The target is protoporphyrinogen oxidase: MSTIYIPYGTTEGQTAKIAEFIADVVQAHGHQATAADIKDAGDVIPEGCDAVLVGASVHVGKHEKYVGDFVRKNRETLERLPSALFSVSMAAHGDTESAEGYVEKFEEETGWRPAQVGLFSGAIPYTHYGFVKRLIMKRIASSQGSTDTDTSRDYVYTEWDGVKQFAEDFLAKL

The starting nanobody, numbered sequentially along its chain: QVQLVESGGGLVQAEGSLRLSCLVSGDISGISAIGWYRQAPGKQREFVARIYDGNYILYADSVRGRFTISKDNSKKTLYLQMGSLQPEDTAVYYCRLIDHGAYWGQGTQVTVSS

Here is the predicted structure of the unmutated complex.
């Protein structure tokens, strides 16, 4: 039995859902897991963790600054323990090269190069948006060639089987 | 404020069945990441099953094939159909919703006799 810590940053909430899903997968295999928003839990990895999975989302080509700050502060621990990054972006759906580029930039900026990286798609929760944001997001989706432009509904692009496999692969290497 | 109310627990013989319900009330928009956890006496709370966005379902290895999770969005109700119950399934079962924080119900007792 291992204790896995899953610190994350999120802007739209999908990274939080992915982090909790990973925690559920870890627990389904008989391990302990805690998913925690860095803003709420603080910027230090708790004592007694056996492994760390860091989550972040990409907005305007960059991961959240406070996730980068967390990684820099905890780099020694992240390099000592089994660790991985999962990156949530619109680009992970259909533009893998851009999604990889965002991660490479994050690695350069933080000095941390995790042995395992997951690239996951987010969601467009139109029904949670105000009118102006709904129009902006519809134009962005359309400019990227998406036909998922009915703003009266939410669109979820996260491929949960892939997230499950990422978590299971990580557990297999502990 | 969101409230989660579990029901349907009780005493059942081994190999029996029960159906749990969780009614969600309050101002939360949609039910998108909701599931069941359980806690047996003297043990840590453990994952049982959850429904995620796009109706993806994850089961704990210990219940796969015996339990079925489902939901009715119009009634804002989550269900857990439990079959082939064993004494090891005896626990308080909790409904949990994740949206802007973790919300827990008060729990419903399931007791499986030998």
């Amino acid at each position: 039995m291992s204790t896995i810590y899953i610190p994350y940053g999120t802007t739209e909430g999908q990274t939080a859902k992915i982090a909790e899903f990973i925690a559920d997968v870890v627990q389904a295999h008989g391990h302990q897991a805690t998913a925690a928003d860095i803003k709420d839990a603080g910027d230090v990895i708790p004592e007694g963790c056996d492994a760390v999975l860091v989550g972040a989302s990409v907005h305007v080509g960059k991961h959240e600054k406070y996730v980068g700050d967390f990684v820099r502060k905890n780099r020694e621990t992240l390099e000592r323990l089994p660790s991985a990054l999962f990156s949530v972006s619109m680009a992970a759906h259909g533009d893998t090269e851009s999604a990889e580029g965002y991660v490479e930039k994050f690695e350069e900026e933080t000095g941390w190069r995790p042995a395992q990286v997951g690239l996951f798609s987010g969601a467009i929760p139109y029904t949670h948006y105000g009118f102006v944001k709904r129009l902006i997001m519809k134009r962005i989706a359309s400019s990227q060639g998406s036909t998922d432009t009915d703003t009266s509904r939410d669109y979820v692009y996260t491929e949960w089987d892939g997230v499950k496999q990422f978590a299971e692969d990580f557990l297999a290497k502990l | 404020q969101v409230q989660l109310v579990e029901s349907g627990g009780g005493l059942v013989q081994a190999e029996g069945s029960l159906r749990l319900s969780c009614l969600v009330s309050g101002d939360i928009s949609g039910i998108s990441a909701i599931g069941w956890y359980r806690q047996a006496p003297g043990k840590q709370r453990e994952f049982v099953a959850r429904i995620y966005d796009g109706n993806y379902i994850l089961y704990a290895d210990s219940v796969r094939g015996r339990f079925t999770i489902s939901k009715d969005n119009s009634k804002k109700t989550l269900y857990l159909q439990m079959g082939s119950l064993q004494p090891e399934d005896t626990a308080v079962y909790y409904c949990r919703l994740i949206d802007h924080g973790a919300y827990w119900g008060q729990g419903t007792q399931v007791t499986v006799s030998s």

All structures and binding changes described here are computational predictions, not experimental observations.

How does binding respond to I98Y, in the binder's CDR3? It is predicted to improve. Isoleucine rests against target E20, whereas the longer tyrosine lies against target K17, whose hydrocarbon stem may suit an aromatic ring. Binder F47 also gains a backbone hydrogen bond to target Q27. This design becomes the current lead.

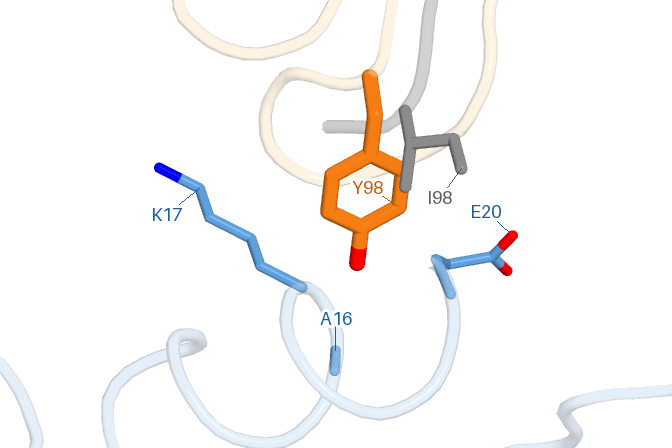
I98Y beside target A16, K17 and E20, with the old side chain gray, the new one orange and target residues blue. These views use one predicted model apiece and draw its polar contacts as dashes; the text follows the consensus of the predictions, so the two can differ.

Does H100G, also in CDR3, help or hurt? Neither, by prediction. Glycine gives up histidine's hydrogen bond and packing with target H128, and the contacts just gained with Q27 and K17 disappear. A new hydrogen bond from binder D61 to target H29 may compensate. The current lead stays.

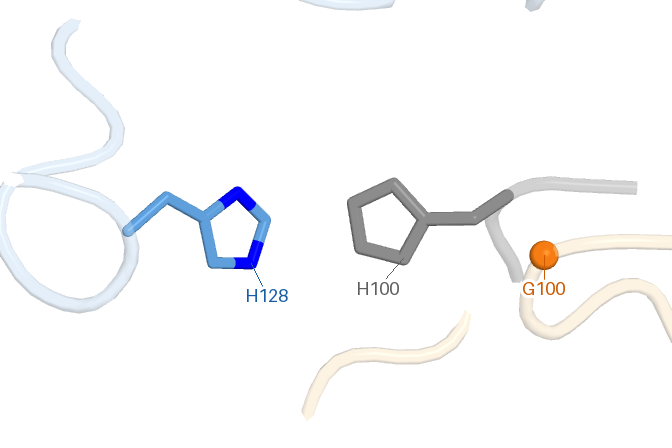
H100G beside target H128.

What do the CDR2 substitutions R50K, Y52S and L58H do to affinity? They lower predicted affinity sharply, and the binder cannot be placed reliably. All three original residues touch target D24, through a salt bridge, a hydrogen bond and packing respectively. Disturbing that cluster probably matters, though no single substitution can be blamed.

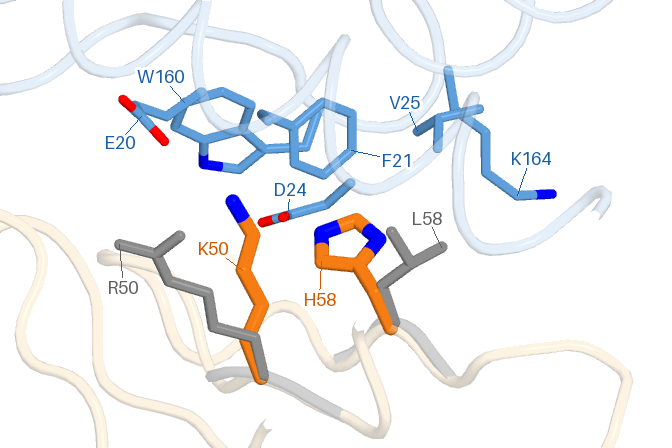
L58H and R50K overlaid on the earlier pose, near target F21, D24 and V25.

How does complex formation fare with R50K and L58R in CDR2, plus H100L in CDR3? It is predicted to be strongly disfavored, with no dependable binding arrangement. Arginine at 58 may put charge uncomfortably near target V25 and K164, but the residues contacting target D24 and H128 change too, so the cause is unresolved.

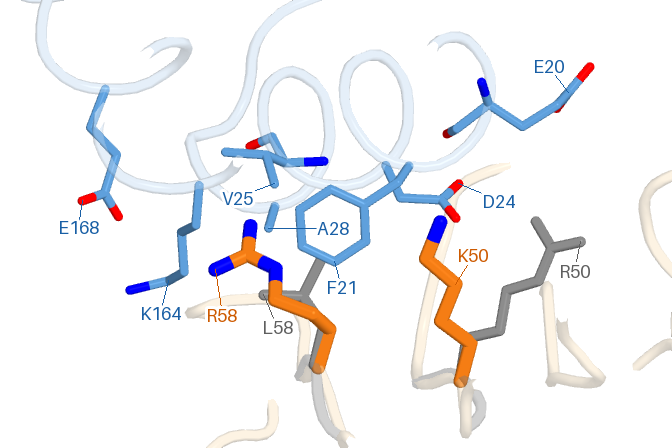
L58R and R50K overlaid on the earlier pose, near target D24, V25 and K164.

Is S32T in CDR1, with Y52T and Y56Q in CDR2, a gain-of-affinity combination? No, predicted affinity falls steeply, and the binder's position becomes uncertain. S32 only grazes target K17, while both tyrosines lie against target F21 and W160. Losing their rings is the likelier explanation.

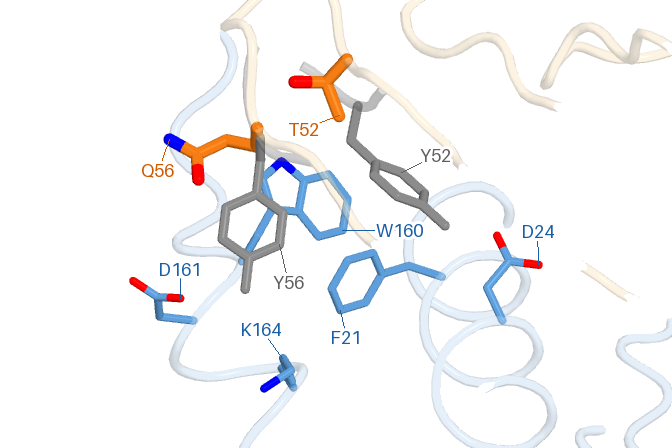
Y56Q and Y52T overlaid on the earlier pose, near target F21, W160 and D161.

What is the binding outcome of R96L in CDR3? Predicted binding is impaired. Arginine forms a salt bridge with target E20, which the shorter, uncharged leucine replaces with no lasting contact. The binder's links from F47 to target Q27 and from Y98 to target K17 also go, suggesting that the charge pair steadies the wider interface.

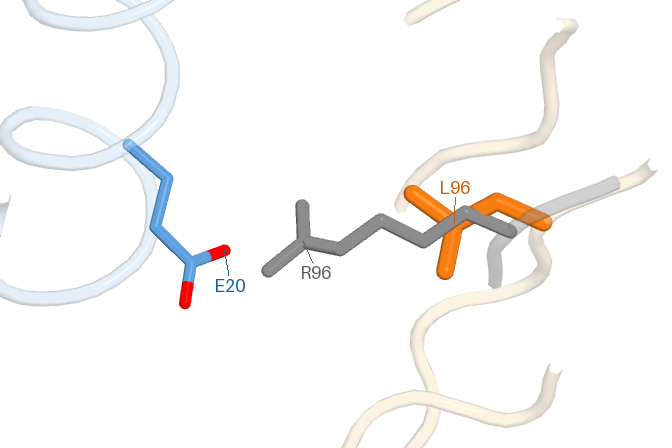
R96L beside target E20.

Does D53Y in CDR2 help or hurt? It hurts predicted binding badly. Aspartate sits against target V156 and has a backbone hydrogen bond with W160, while the tyrosine design yields no trustworthy complex. A bulky ring may not fit here, and a negative charge may be useful near target K17.

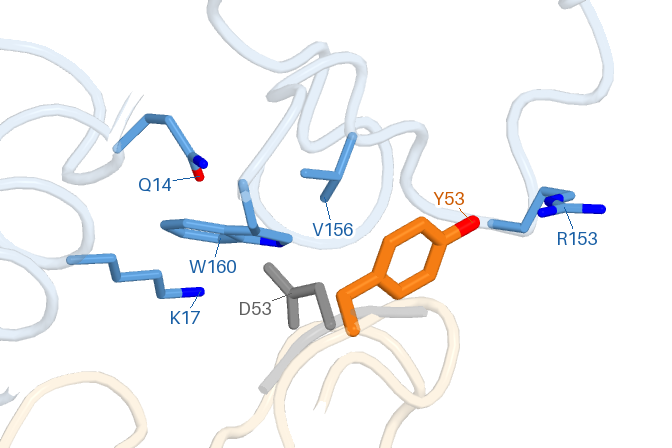
D53Y among target K17, V156 and W160.

What happens to affinity with D53I, Y56K and L58Y, all in CDR2? Computed affinity drops greatly, leaving the new contacts unknown. Y56 normally covers target F21 and W160 and hydrogen-bonds to D161, a dual role that lysine seems unlikely to fill. The other two substitutions also replace contacting residues and may share the blame.

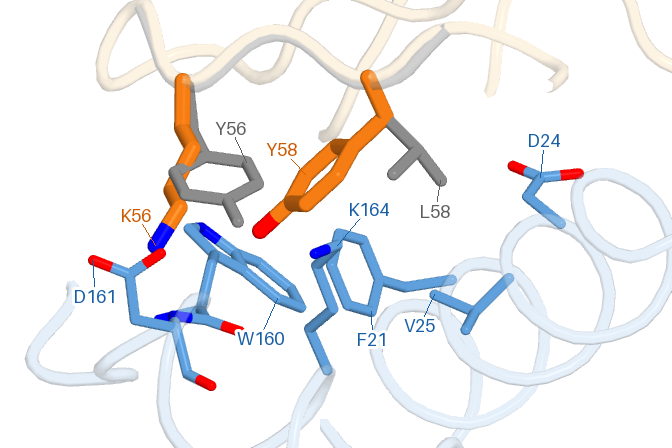
L58Y and Y56K overlaid on the earlier pose, near target F21, W160 and D161.

What would you predict for complex formation with Y52R and D53K in CDR2, plus R96L in CDR3? It is strongly disfavored in the prediction, with no settled placement. The design removes the arginine that pairs with target E20 and adds positive charges that target K17 might repel.

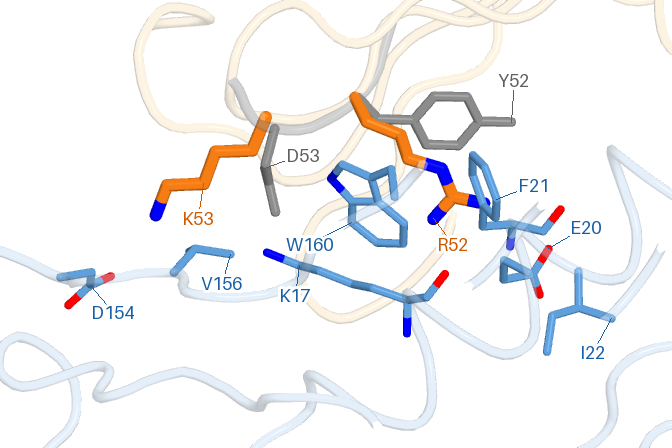
Y52R and D53K overlaid on the earlier pose, near target K17, F21 and W160.

Is Y52R alone a gain-of-affinity substitution? No, it greatly reduces predicted affinity, and no convincing complex emerges. Arginine could in principle pair with target D24, to which tyrosine hydrogen-bonds. But tyrosine also meets target F21 and W160, and that nonpolar surface probably accommodates a charge poorly.

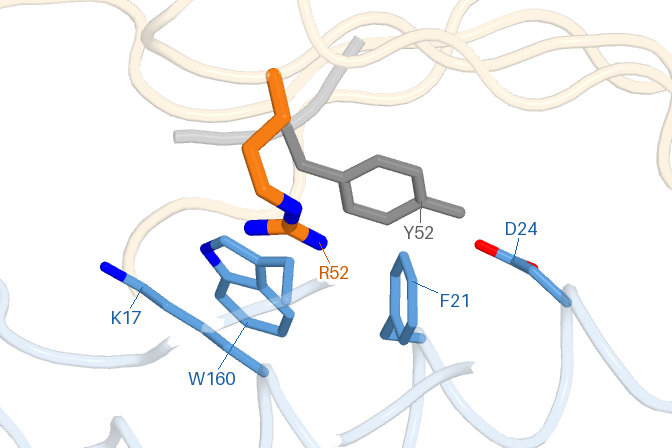
Y52R among target K17, F21, D24 and W160.

How would you characterise binding after L58V in CDR2? It is predicted to be severely impaired, with the binder's orientation unresolved. Leucine reaches target D24, V25 and K164. Valine is also nonpolar, but shorter and branched closer to the backbone, so reach and shape appear to count. The current lead still carries only I98Y.

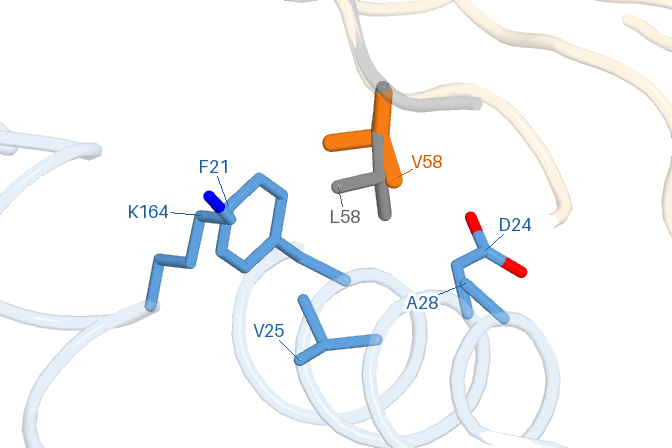
L58V near target D24, V25 and K164.

Does Y52M in CDR2 help or hurt? It helps predicted binding. Methionine keeps the packing against target F21 and W160 but gives up the hydrogen bond to D24. Binder Y98 now supplies one, leaving target K17, and binder R50 settles against F21 and D24. The flexible, nonpolar side chain may allow this rearrangement. This design becomes the current lead.

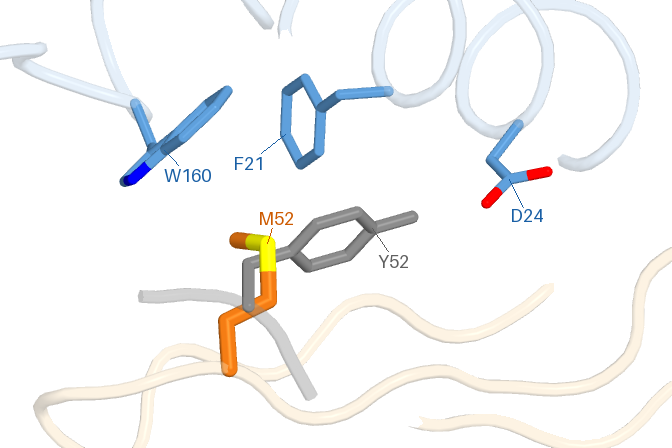
Y52M beside target F21, D24 and W160.

What do M52Y and I57L in CDR2, with A102G in CDR3, do to affinity? They lower it greatly in the model. Tyrosine regains its old contacts, while binder R50 loses its new packing and F47 its bond to target Q27. Neither 57 nor 102 steadily touches the target before or after, so the contacts do not explain the size of the drop.

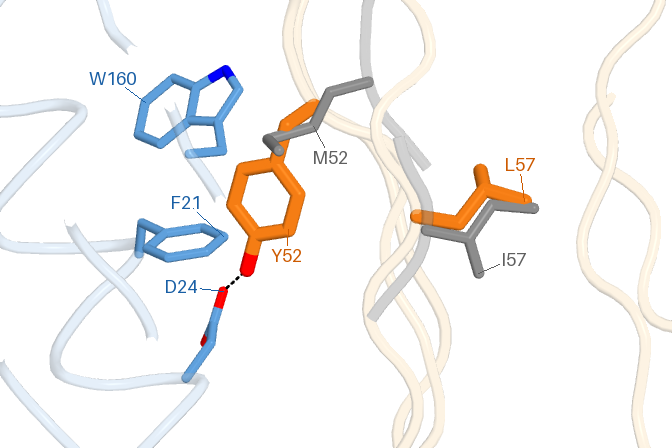
M52Y and I57L with target F21, D24 and W160.

How should complex formation respond to Y56I and L58D in CDR2, plus Y98E in CDR3? It is predicted to be heavily disfavored, and no reliable arrangement is found. L58 and Y98 both touch target D24, so acids at these positions could repel it. The ring at 56 is lost as well.

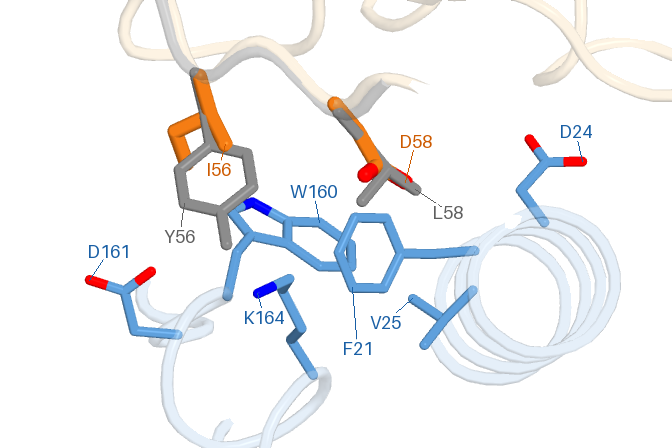
Y56I and L58D overlaid on the earlier pose, near target F21, D24 and W160.

Is H100R in CDR3 a gain-of-affinity substitution? No, modelled affinity falls sharply. H100 has no lasting target contact in the current lead, whereas arginine reaches target H128, and binder D61 loses its packing against target H29. That small exchange does not readily account for so large a loss.

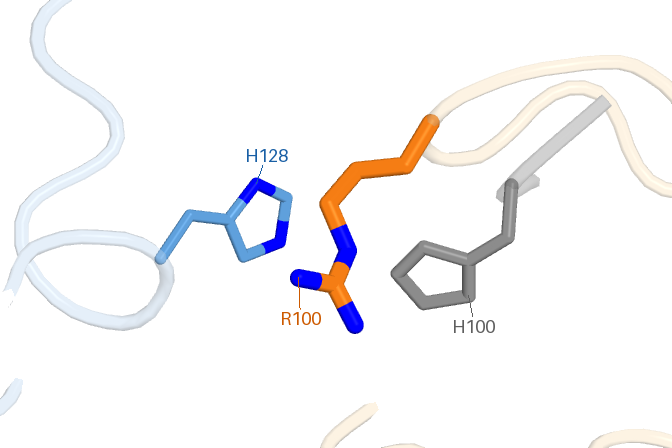
H100R beside target H128.

What is the binding outcome of M52I in CDR2? Binding is predicted to weaken. Isoleucine still meets target F21 and W160 and adds K17, and binder I31 gains contacts with target K17, P125 and V156. However, the framework loses its hydrogen bond to target Q27 and its packing on H29. The branched side chain may shift the binder unfavorably, and the current lead keeps methionine.

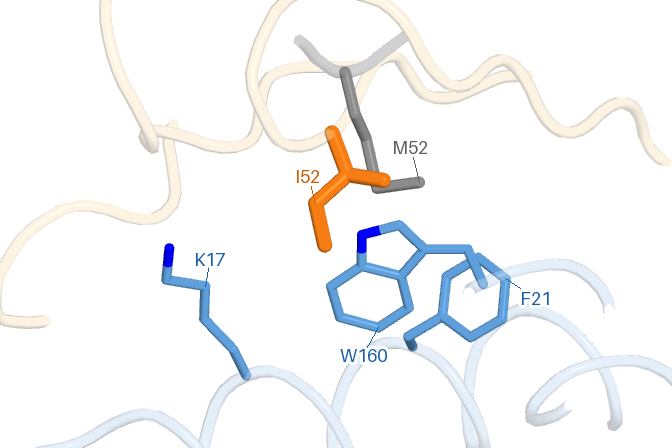
M52I beside target K17, F21 and W160.

Do M52F and L58V in CDR2, with Y98K in CDR3, help or hurt? They hurt predicted binding greatly, leaving no credible placement. L58V was already very costly alone and may suffice to explain this. The effects of phenylalanine at 52, and of replacing the tyrosine bonded to target D24, cannot be separated from it.

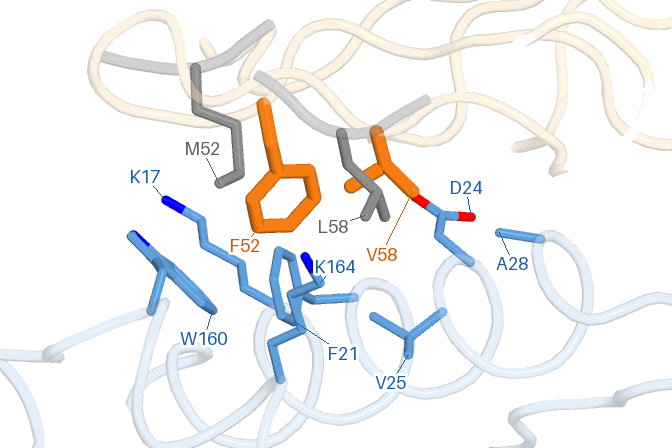
L58V and M52F near target F21, D24, V25 and W160.

What do A33N in CDR1, M52Y in CDR2 and H100R in CDR3 do to affinity? Together they raise predicted affinity. N33 brushes target K17, where alanine made no steady contact; Y52 restores its hydrogen bond to target D24; and R100 rests against target H128. Binder R50 trades its packing on target F21 and D24 for a salt bridge with E20, and binder Y37 packs against D24. Since H100R hurt alone, its effect appears to depend on the other residues, and the credit belongs to the combination. This design becomes the current lead.

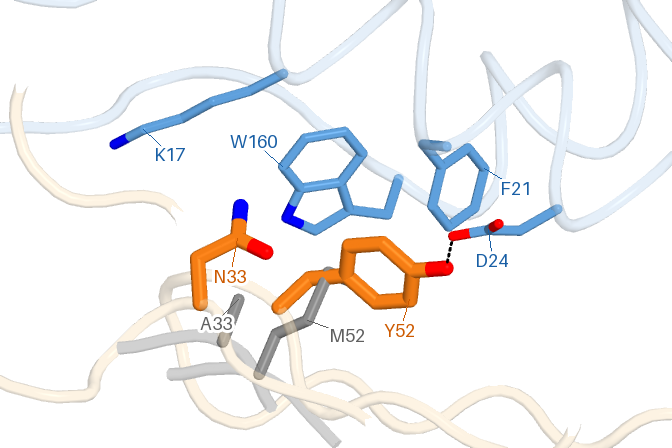
M52Y and A33N near target K17, F21, D24 and W160.

That design is the best overall, with predicted binding far better than at the start. It carries A33N, I98Y and H100R, with tyrosine back at 52: QVQLVESGGGLVQAEGSLRLSCLVSGDISGISNIGWYRQAPGKQREFVARIYDGNYILYADSVRGRFTISKDNSKKTLYLQMGSLQPEDTAVYYCRLYDRGAYWGQGTQVTVSS

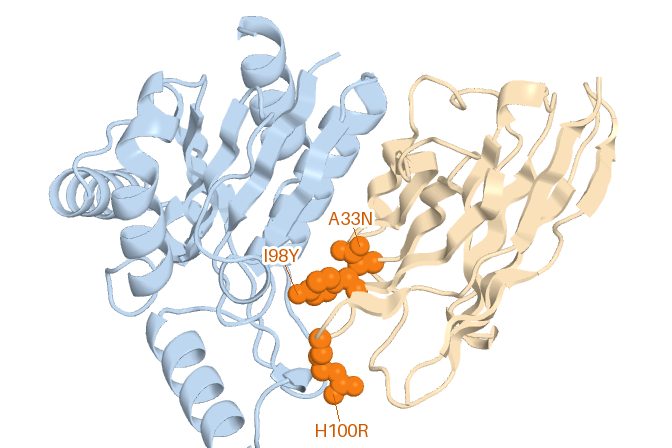
The whole final complex, with the target pale blue, the binder pale orange and side chains that differ from the start as orange spheres.

The predictions favor a binder that complements the target's helical acids, E20 and D24, while covering its aromatic F21 and W160. Binder arginines at 50 and 96 provide the salt bridges, and Y37 and Y52 hydrogen-bond to D24. Position 52 does best with a large, uncharged side chain, tyrosine or methionine depending on its neighbors, alongside Y56, which also bonds to target D161. The predictions also favor aspartate at 53, near target K17 and V156, leucine at 58 against target V25, and tyrosine over isoleucine at 98. Framework F47 extends the contact to target Q27 and A28, while N33 and R100 are supported only together with Y52.

The changes to avoid are arginine or isoleucine at 52, a bulky ring at 53, a shorter side chain at 58 and loss of the charge at 96. Every design that replaces several CDR2 contact residues at once is predicted to bind far more weakly.